The target was the dihydrolipoamide acyltransferase component of a bacterial branched-chain alpha-keto acid dehydrogenase complex.

Target sequence: MAEISFPLPDLGEGLIDATVLEWIVAVGDQVERNQPLVEVETTKSSLELPSPQAGKVLRIHGEPGDTINVGEELIVFEVADDTAGIVGTVPQEAAPKRRVRLSANLDED

Starting nanobody, numbered sequentially along the chain: QVQLQESGGGLEQPGGSLRLSCATSGVISSFLVVGWYRQAPGKQRELVATFTRIGTTYYADFVEGRFTISRDNAKNTVYLQMNGLRPEDTAVYYCHARERRGRYLDFDDYWGQGTQVTVSS

Predicted starting complex, target first:
Amino acid sequence: MAEISFPLPDLGEGLIDATVLEWIVAVGDQVERNQPLVEVETTKSSLELPSPQAGKVLRIHGEPGDTINVGEELIVFEVADDTAGIVGTVPQEAAPKRRVRLSANLDED
Amino acid sequence: QVQLQESGGGLEQPGGSLRLSCATSGVISSFLVVGWYRQAPGKQRELVATFTRIGTTYYADFVEGRFTISRDNAKNTVYLQMNGLRPEDTAVYYCHARERRGRYLDFDDYWGQGTQVTVSS
């Protein structure tokens, strides 16, 4: 399993931050792409931020009342390795380009 | 404390329609989110649709425009209109509501006992 961190996205219109009003999801929830995650308030309006992808919520940043800057970590998901790409040294079947050699199929386990 | 009661399930033919209802003893407009989940035998419970406090709806990809979630605040009832039913929609459908408890990301989740939807193959 891999982790993917998502920041508070660019909200447009020169907005640089938002205040958390209410989280709709909790740590441990499985969420889907576009599922509403959190209601936030800006100087322009309140809006709900959708999930950028499917995943299980591992970590949430910002309690109701906290102000989060654009670019700061907002939420962290756990995802299956095949959706997160290749990270670090892994067994060969998890590697993106598998090359079979005549001598051995030896990896850095 | 909050009670949820589903109704409206049943047996239907492919392409048919059903309307699920979820009566709640709480004030429906005060929940952070209400929604519908489903669980087929041997599978994990999966999200079907939600309706958030501020009126945003979400539908799982598999819904493909066939289902519509709605609510009637005066009746404290959530609905799921299901059209174009398919055999793979066969499952127990559960109503869900969530309230925030305090300010520390602590929620109360309420579930109904479920209503069976069966679509013949």

All structures and changes in binding described here came from prediction, not experiment.

The R100K variant was predicted to bind about as tightly as the starting nanobody. Arg100, in CDR3, had formed a salt bridge with the target's Glu22, and lysine kept that bridge while also resting against the glutamate. One long cation apparently stood in for another, and the starting sequence remained the incumbent.

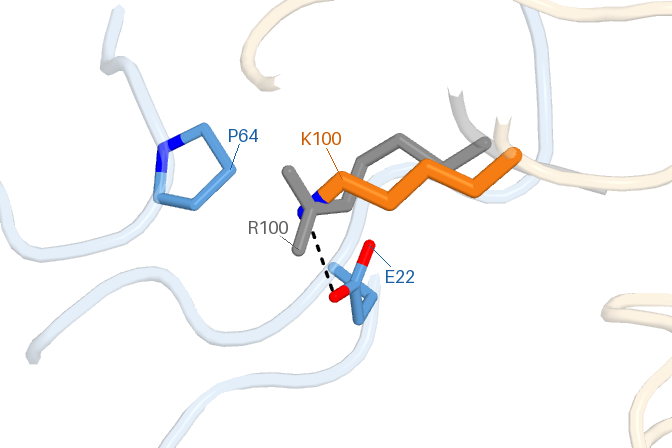
R100K near the target's Glu22 and Pro64, with the old side chain gray, the new one orange and target residues blue. Each close-up shows one of several predicted models, with close polar atoms joined by dashes; the text counts only contacts that most of the models share.

With I54R and Y104F adopted, the model had the target held more tightly. In CDR2, Ile54 had touched only the target's Glu48, whereas arginine also reached Glu39, bringing positive charge to an acidic patch. In CDR3, Tyr104 had leaned on the target's Glu63, while phenylalanine spread across Ile60, Gly62, Glu63 and Pro64, perhaps settling more easily without a hydroxyl to accommodate. The pose shifted too, and the credit could not be divided. Both substitutions were carried forward.

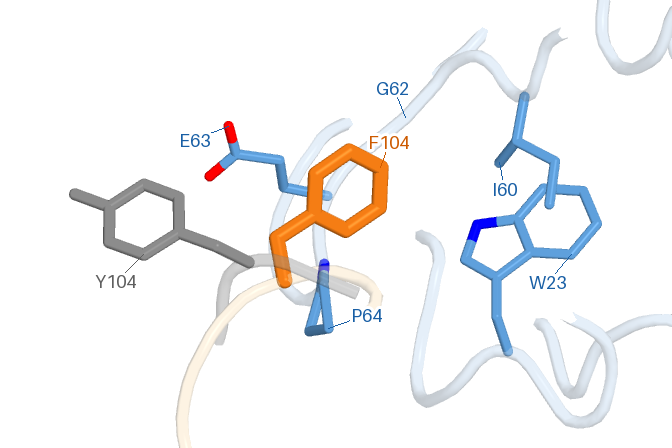
Y104F with the target's Trp23, Ile60, Gly62, Glu63 and Pro64.

V33W together with T56Y was expected to weaken binding greatly. In CDR1, tryptophan kept valine's contact with the target's Ile24 and added Gln35. In CDR2, tyrosine lay against the target's Pro36 and Glu48 but gave up the hydrogen bond that Thr56 had made to Glu48, and the binder's Arg54 lost that glutamate as well. The extra bulk probably disturbed a close polar fit, and the pair was dropped.

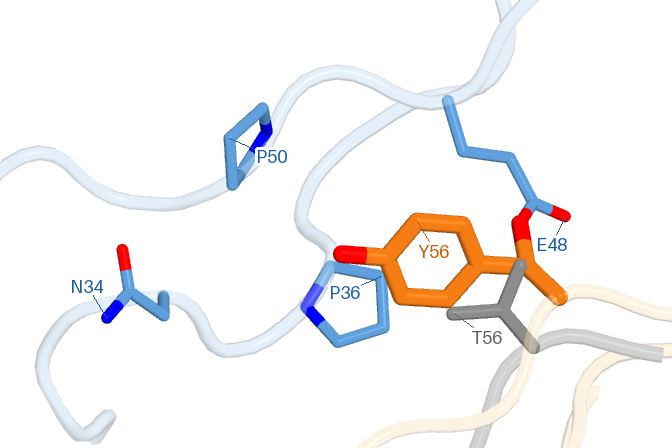
T56Y with the target's Asn34, Pro36, Glu48 and Pro50.

Upon L32V and Y58D, the modelled complex formed less readily. Valine in CDR1 still touched the target's Glu22, but aspartate in CDR2 kept only Asn34 and Pro36 of the target loop that Tyr58 had covered, losing Gln35. The pose moved, the binder's Arg53 swapped its salt bridge from the target's Glu39 to Glu22, and Arg100 let go of Glu22. A small anion seemed a poor replacement for a ring on this acidic target, although the valine may have shared the blame.

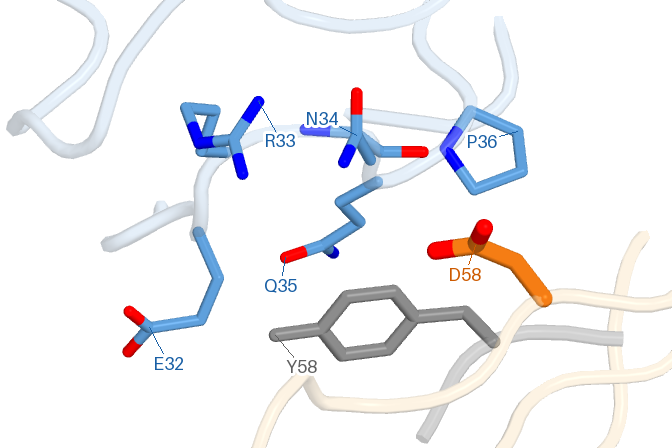
Y58D beside the target loop from Glu32 to Pro36.

Carrying R100I, the complex appeared more stable in the prediction than the incumbent. Isoleucine gave up the salt bridge to the target's Glu22 but stayed in contact with that residue, and in the shifted pose the binder's Leu32 reached the target's Ile24. Exposed salt bridges often gain little over solvation by water, so a compact hydrophobic side chain plausibly served better than arginine or lysine. This design became the incumbent.

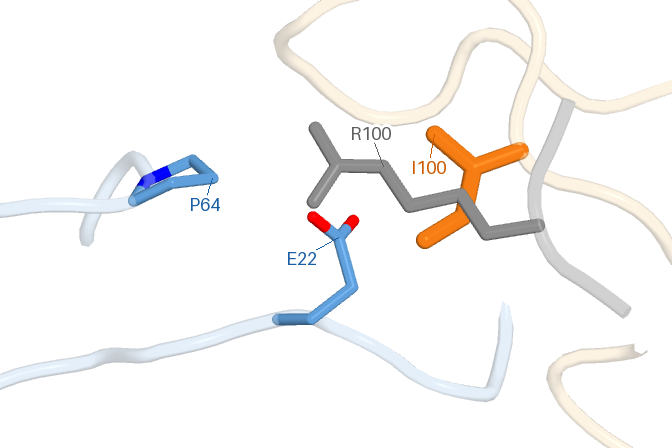
R100I near the target's Glu22 and Pro64.

The variant with T57Q and F104H was predicted to bind less tightly than the incumbent. Neither threonine nor glutamine at CDR2 position 57 made a lasting contact. Phe104 had by now been covering the target's Trp23 as well as Ile60 and Gly62 through Pro64, but histidine only grazed Glu22 and Glu63, and the pose changed. The smaller, more polar ring was the likelier cause, though it was not tested alone.

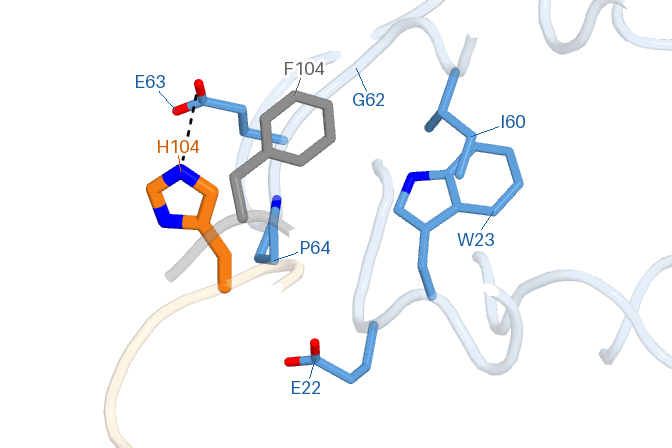
F104H with the target's Glu22, Trp23, Ile60 and Gly62 through Pro64.

With L32I and Y58F in place, the target was expected to be held more tightly. Leu32 had been touching only the target's Ile24, whereas isoleucine spanned Glu22 and Ile24. Phenylalanine retained tyrosine's contacts with the target's Asn34, Gln35 and Pro36 and added Glu32, so the hydroxyl looked dispensable. Either small improvement in fit could have mattered, and both passed into the new incumbent.

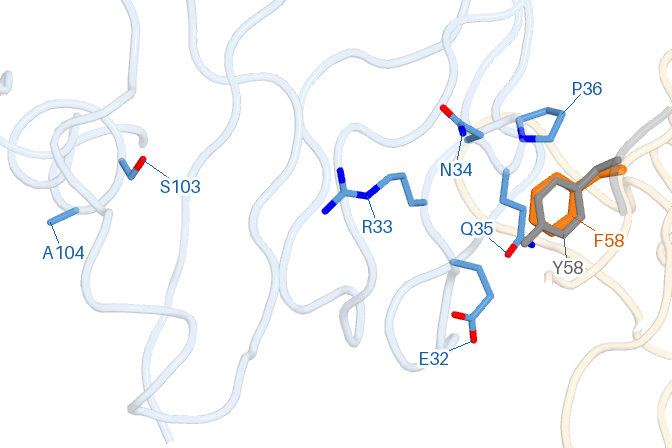
Y58F beside the target's Glu32, Arg33, Asn34, Gln35 and Pro36.

R54L combined with L105F was expected to weaken binding. Leucine stayed against the target's Glu39 and Glu48 but lacked arginine's charge and its reach to Ser46. In CDR3, Phe105 added the target's Gly62 and Glu63 to leucine's contacts with Trp23 and Ile60, while the neighboring Phe104 lost Trp23, Ile60 and Gly62. The two rings seemed to compete for one surface, and neither substitution was kept.

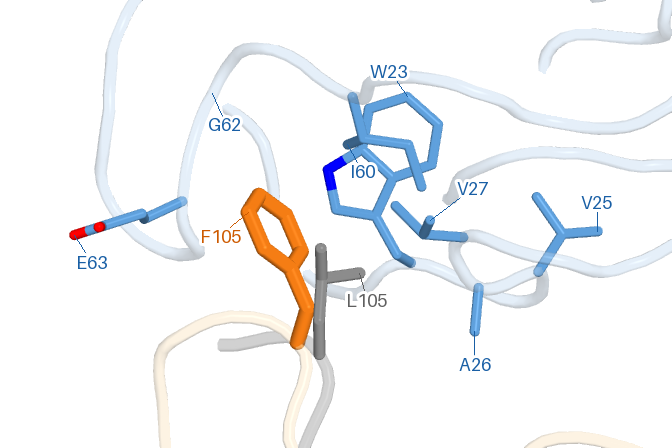
L105F with the target's Trp23, Ala26, Ile60, Gly62 and Glu63.

Upon I32V alone, the complex was predicted to form less readily. Valine, a single carbon shorter, held the target's Ile24 but no longer reached Glu22. The binder's Arg54 took over the salt bridge to the target's Glu39 from Arg53, while framework Leu47 lost the target's Gln35 and Phe104 lost Trp23. That carbon appeared to help seat the wider interface, and isoleucine stayed.

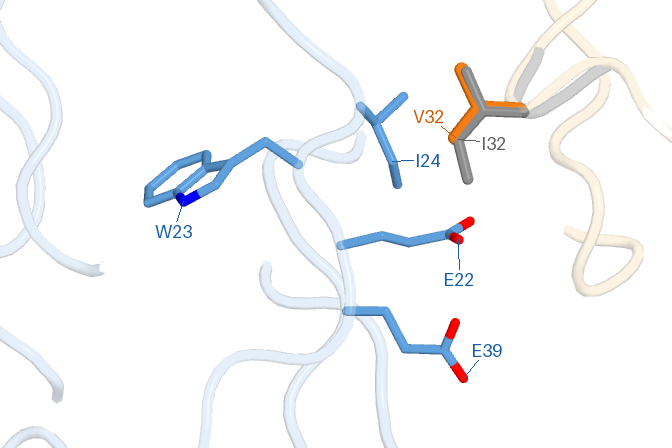
I32V with the target's Glu22, Trp23, Ile24 and Glu39.

Carrying R103K and F107H, both in CDR3, the modelled complex appeared about as stable as the incumbent. Arg103 had formed a salt bridge with the target's Glu63 and lain against Pro64, hydrogen bonding to its backbone; lysine made no persistent contact. Phe107 had rested on the target's Trp23 and Ala26, whereas histidine merely brushed Ala26. The contacts did not explain why such losses cost so little. The incumbent was retained.

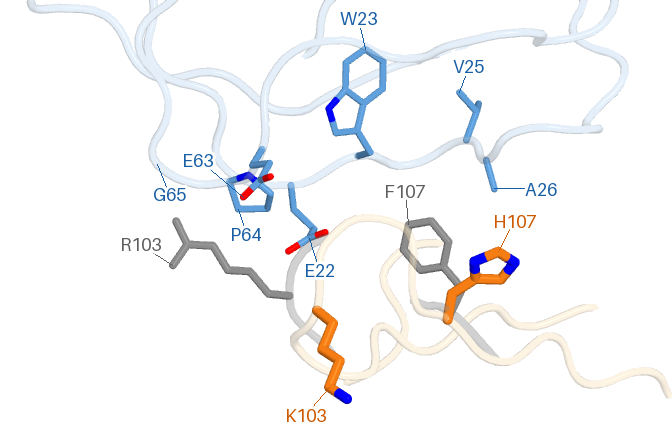
F107H and R103K with the target's Trp23, Ala26, Glu63 and Pro64.

The variant bearing I32T and V33F was predicted to bind far less tightly than the incumbent. Threonine only skimmed the target's Glu22, Trp23 and Ile24, and phenylalanine lost valine's contact with Ile24 without finding another. The binder's Arg53 again moved from the target's Glu39 to Glu22. CDR1 had lost its hydrophobic grip on Ile24, presumably through too much polarity at one position and too much bulk at the next.

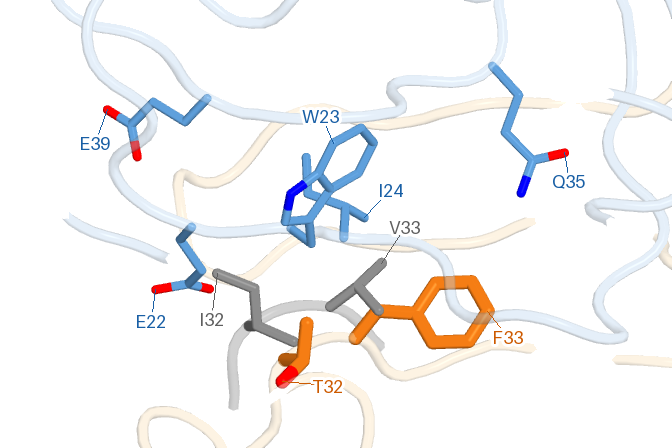
I32T and V33F with the target's Glu22, Trp23, Ile24, Gln35 and Glu39.

Adopting R54Y and I100K left the target held much more weakly in the model. Tyr54 still touched the target's Glu39 and Glu48, but it lost Ser46 and hydrogen bonded to Glu22, which Lys100 scarcely reached. In the altered pose, Arg53 exchanged Glu39 for Glu22, and both Phe104 and Phe107 came off the target's Trp23. Lysine had earlier matched the arginine that isoleucine then surpassed, so it probably contributed, alongside the charge lost at position 54.

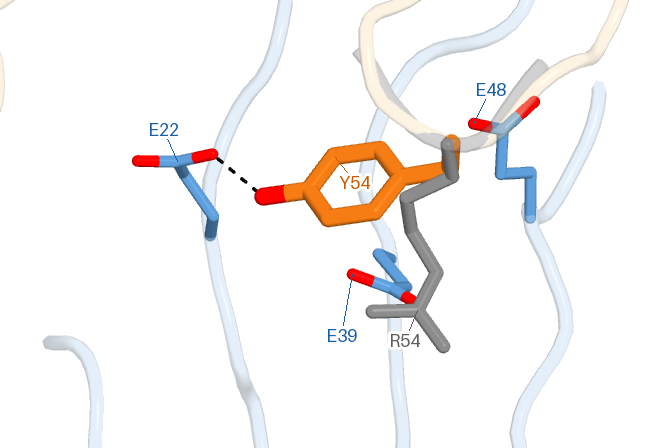
R54Y with the target's Glu22, Glu39 and Glu48, the old binder laid onto the new pose.

T52W with R54H, both in CDR2, was expected to weaken binding severely. Tryptophan touched more of the target than threonine had, including Ile24, Val38 and Glu39, but replaced the hydrogen bond to Glu48 with one to Glu22. Histidine also bonded to Glu22, abandoning arginine's contacts with Glu39, Ser46 and Glu48. The binder's Val33, Leu47 and Arg53 all lost their usual partners, suggesting that the new contacts came at the price of the overall fit.

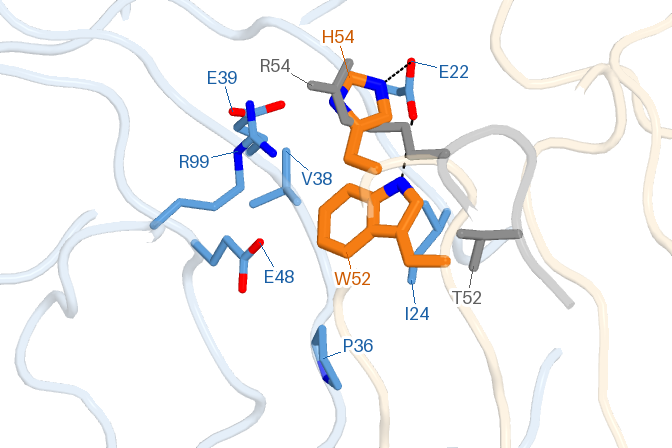
T52W and R54H with the target's Glu22, Ile24, Pro36, Val38, Glu39 and Glu48.

Upon F107Y, the computed complex formed about as readily as before. Tyrosine kept the target's Ala26 but lost Trp23, while the binder's Leu105 slipped off the target's Trp23 and Ile60. As with histidine, this end of CDR3 seemed forgiving, but with no predicted gain, phenylalanine stayed.

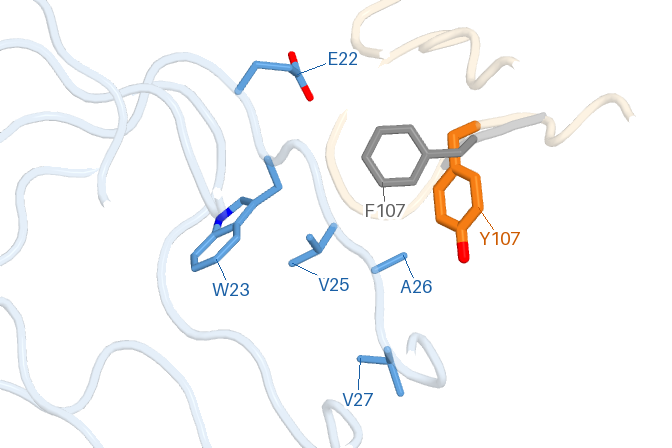
F107Y with the target's Trp23, Val25, Ala26 and Val27.

Carrying I32N and F107V, the predicted complex appeared less stable than the incumbent. Asparagine traded isoleucine's packing against the target's Glu22 and Ile24 for a hydrogen bond to the Trp23 backbone, and Val107 kept only the target's Ala26. Once more the binder's Arg53 moved to the target's Glu22, which Ile100 no longer touched. Given the tolerance already seen at position 107, asparagine was the stronger suspect.

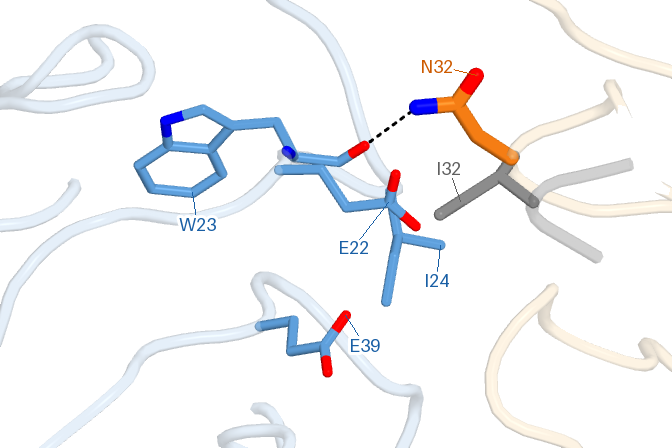
I32N with the target's Glu22, Trp23, Ile24 and Glu39.

The F58V variant was predicted to bind less tightly than the incumbent. Valine retained the target's Gln35 and Pro36 but fell short of Glu32 and Asn34, and the binder's Ile32 and Leu47 lost Glu22 and Gln35, respectively. A new hydrogen bond from Arg54 to the target's Ser46 did not compensate. Hydrophobicity alone seemed insufficient here; the loop apparently needed the breadth of a ring.

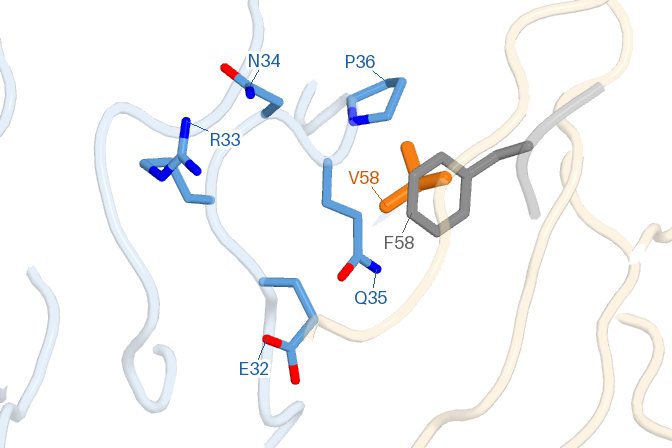
F58V beside the target loop from Glu32 to Pro36.

The best design overall therefore carried L32I, I54R, Y58F, R100I and Y104F. It was predicted to bind far better than the starting nanobody, with a confidently modelled interface.

Final sequence: QVQLQESGGGLEQPGGSLRLSCATSGVISSFIVVGWYRQAPGKQRELVATFTRRGTTFYADFVEGRFTISRDNAKNTVYLQMNGLRPEDTAVYYCHAREIRGRFLDFDDYWGQGTQVTVSS

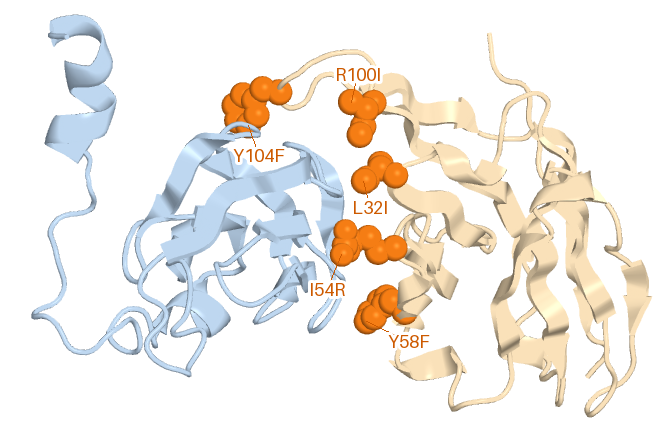
The whole final complex, with the target pale blue, the binder pale orange and side chains that differ from the start as orange spheres.

The predictions favored close hydrophobic packing around the target's Glu22, Trp23 and Ile24: isoleucine at binder positions 32 and 100, valine at 33, and Phe104 beside Leu105 over the target's Trp23 and Ile60. They also favored an aromatic ring at binder position 58 across the target's Glu32 and Asn34 through Pro36, with phenylalanine in the best design. For the target's acidic Glu39 and Glu48, the preferred arrangement was Arg53 and Arg54 flanked by the small hydrogen-bonding Thr52 and Thr56, although those preferences rested on paired substitutions and Arg53 itself was never varied. Nor was the binder's Arg98, which bonded to the target's Asp29 and Ile24 backbone. Binder positions 103 and 107 looked more permissive.

The predictions argued against bulky aromatics at binder positions 33, 52, 56 and 105, shorter or polar residues at 32, small ones at 58, histidine at 104 and loss of the charge at 54, again mostly from pairs. Arg53 bridging to the target's Glu22 recurred among designs predicted to be weaker, and that glutamate seemed better met by packing than by charge.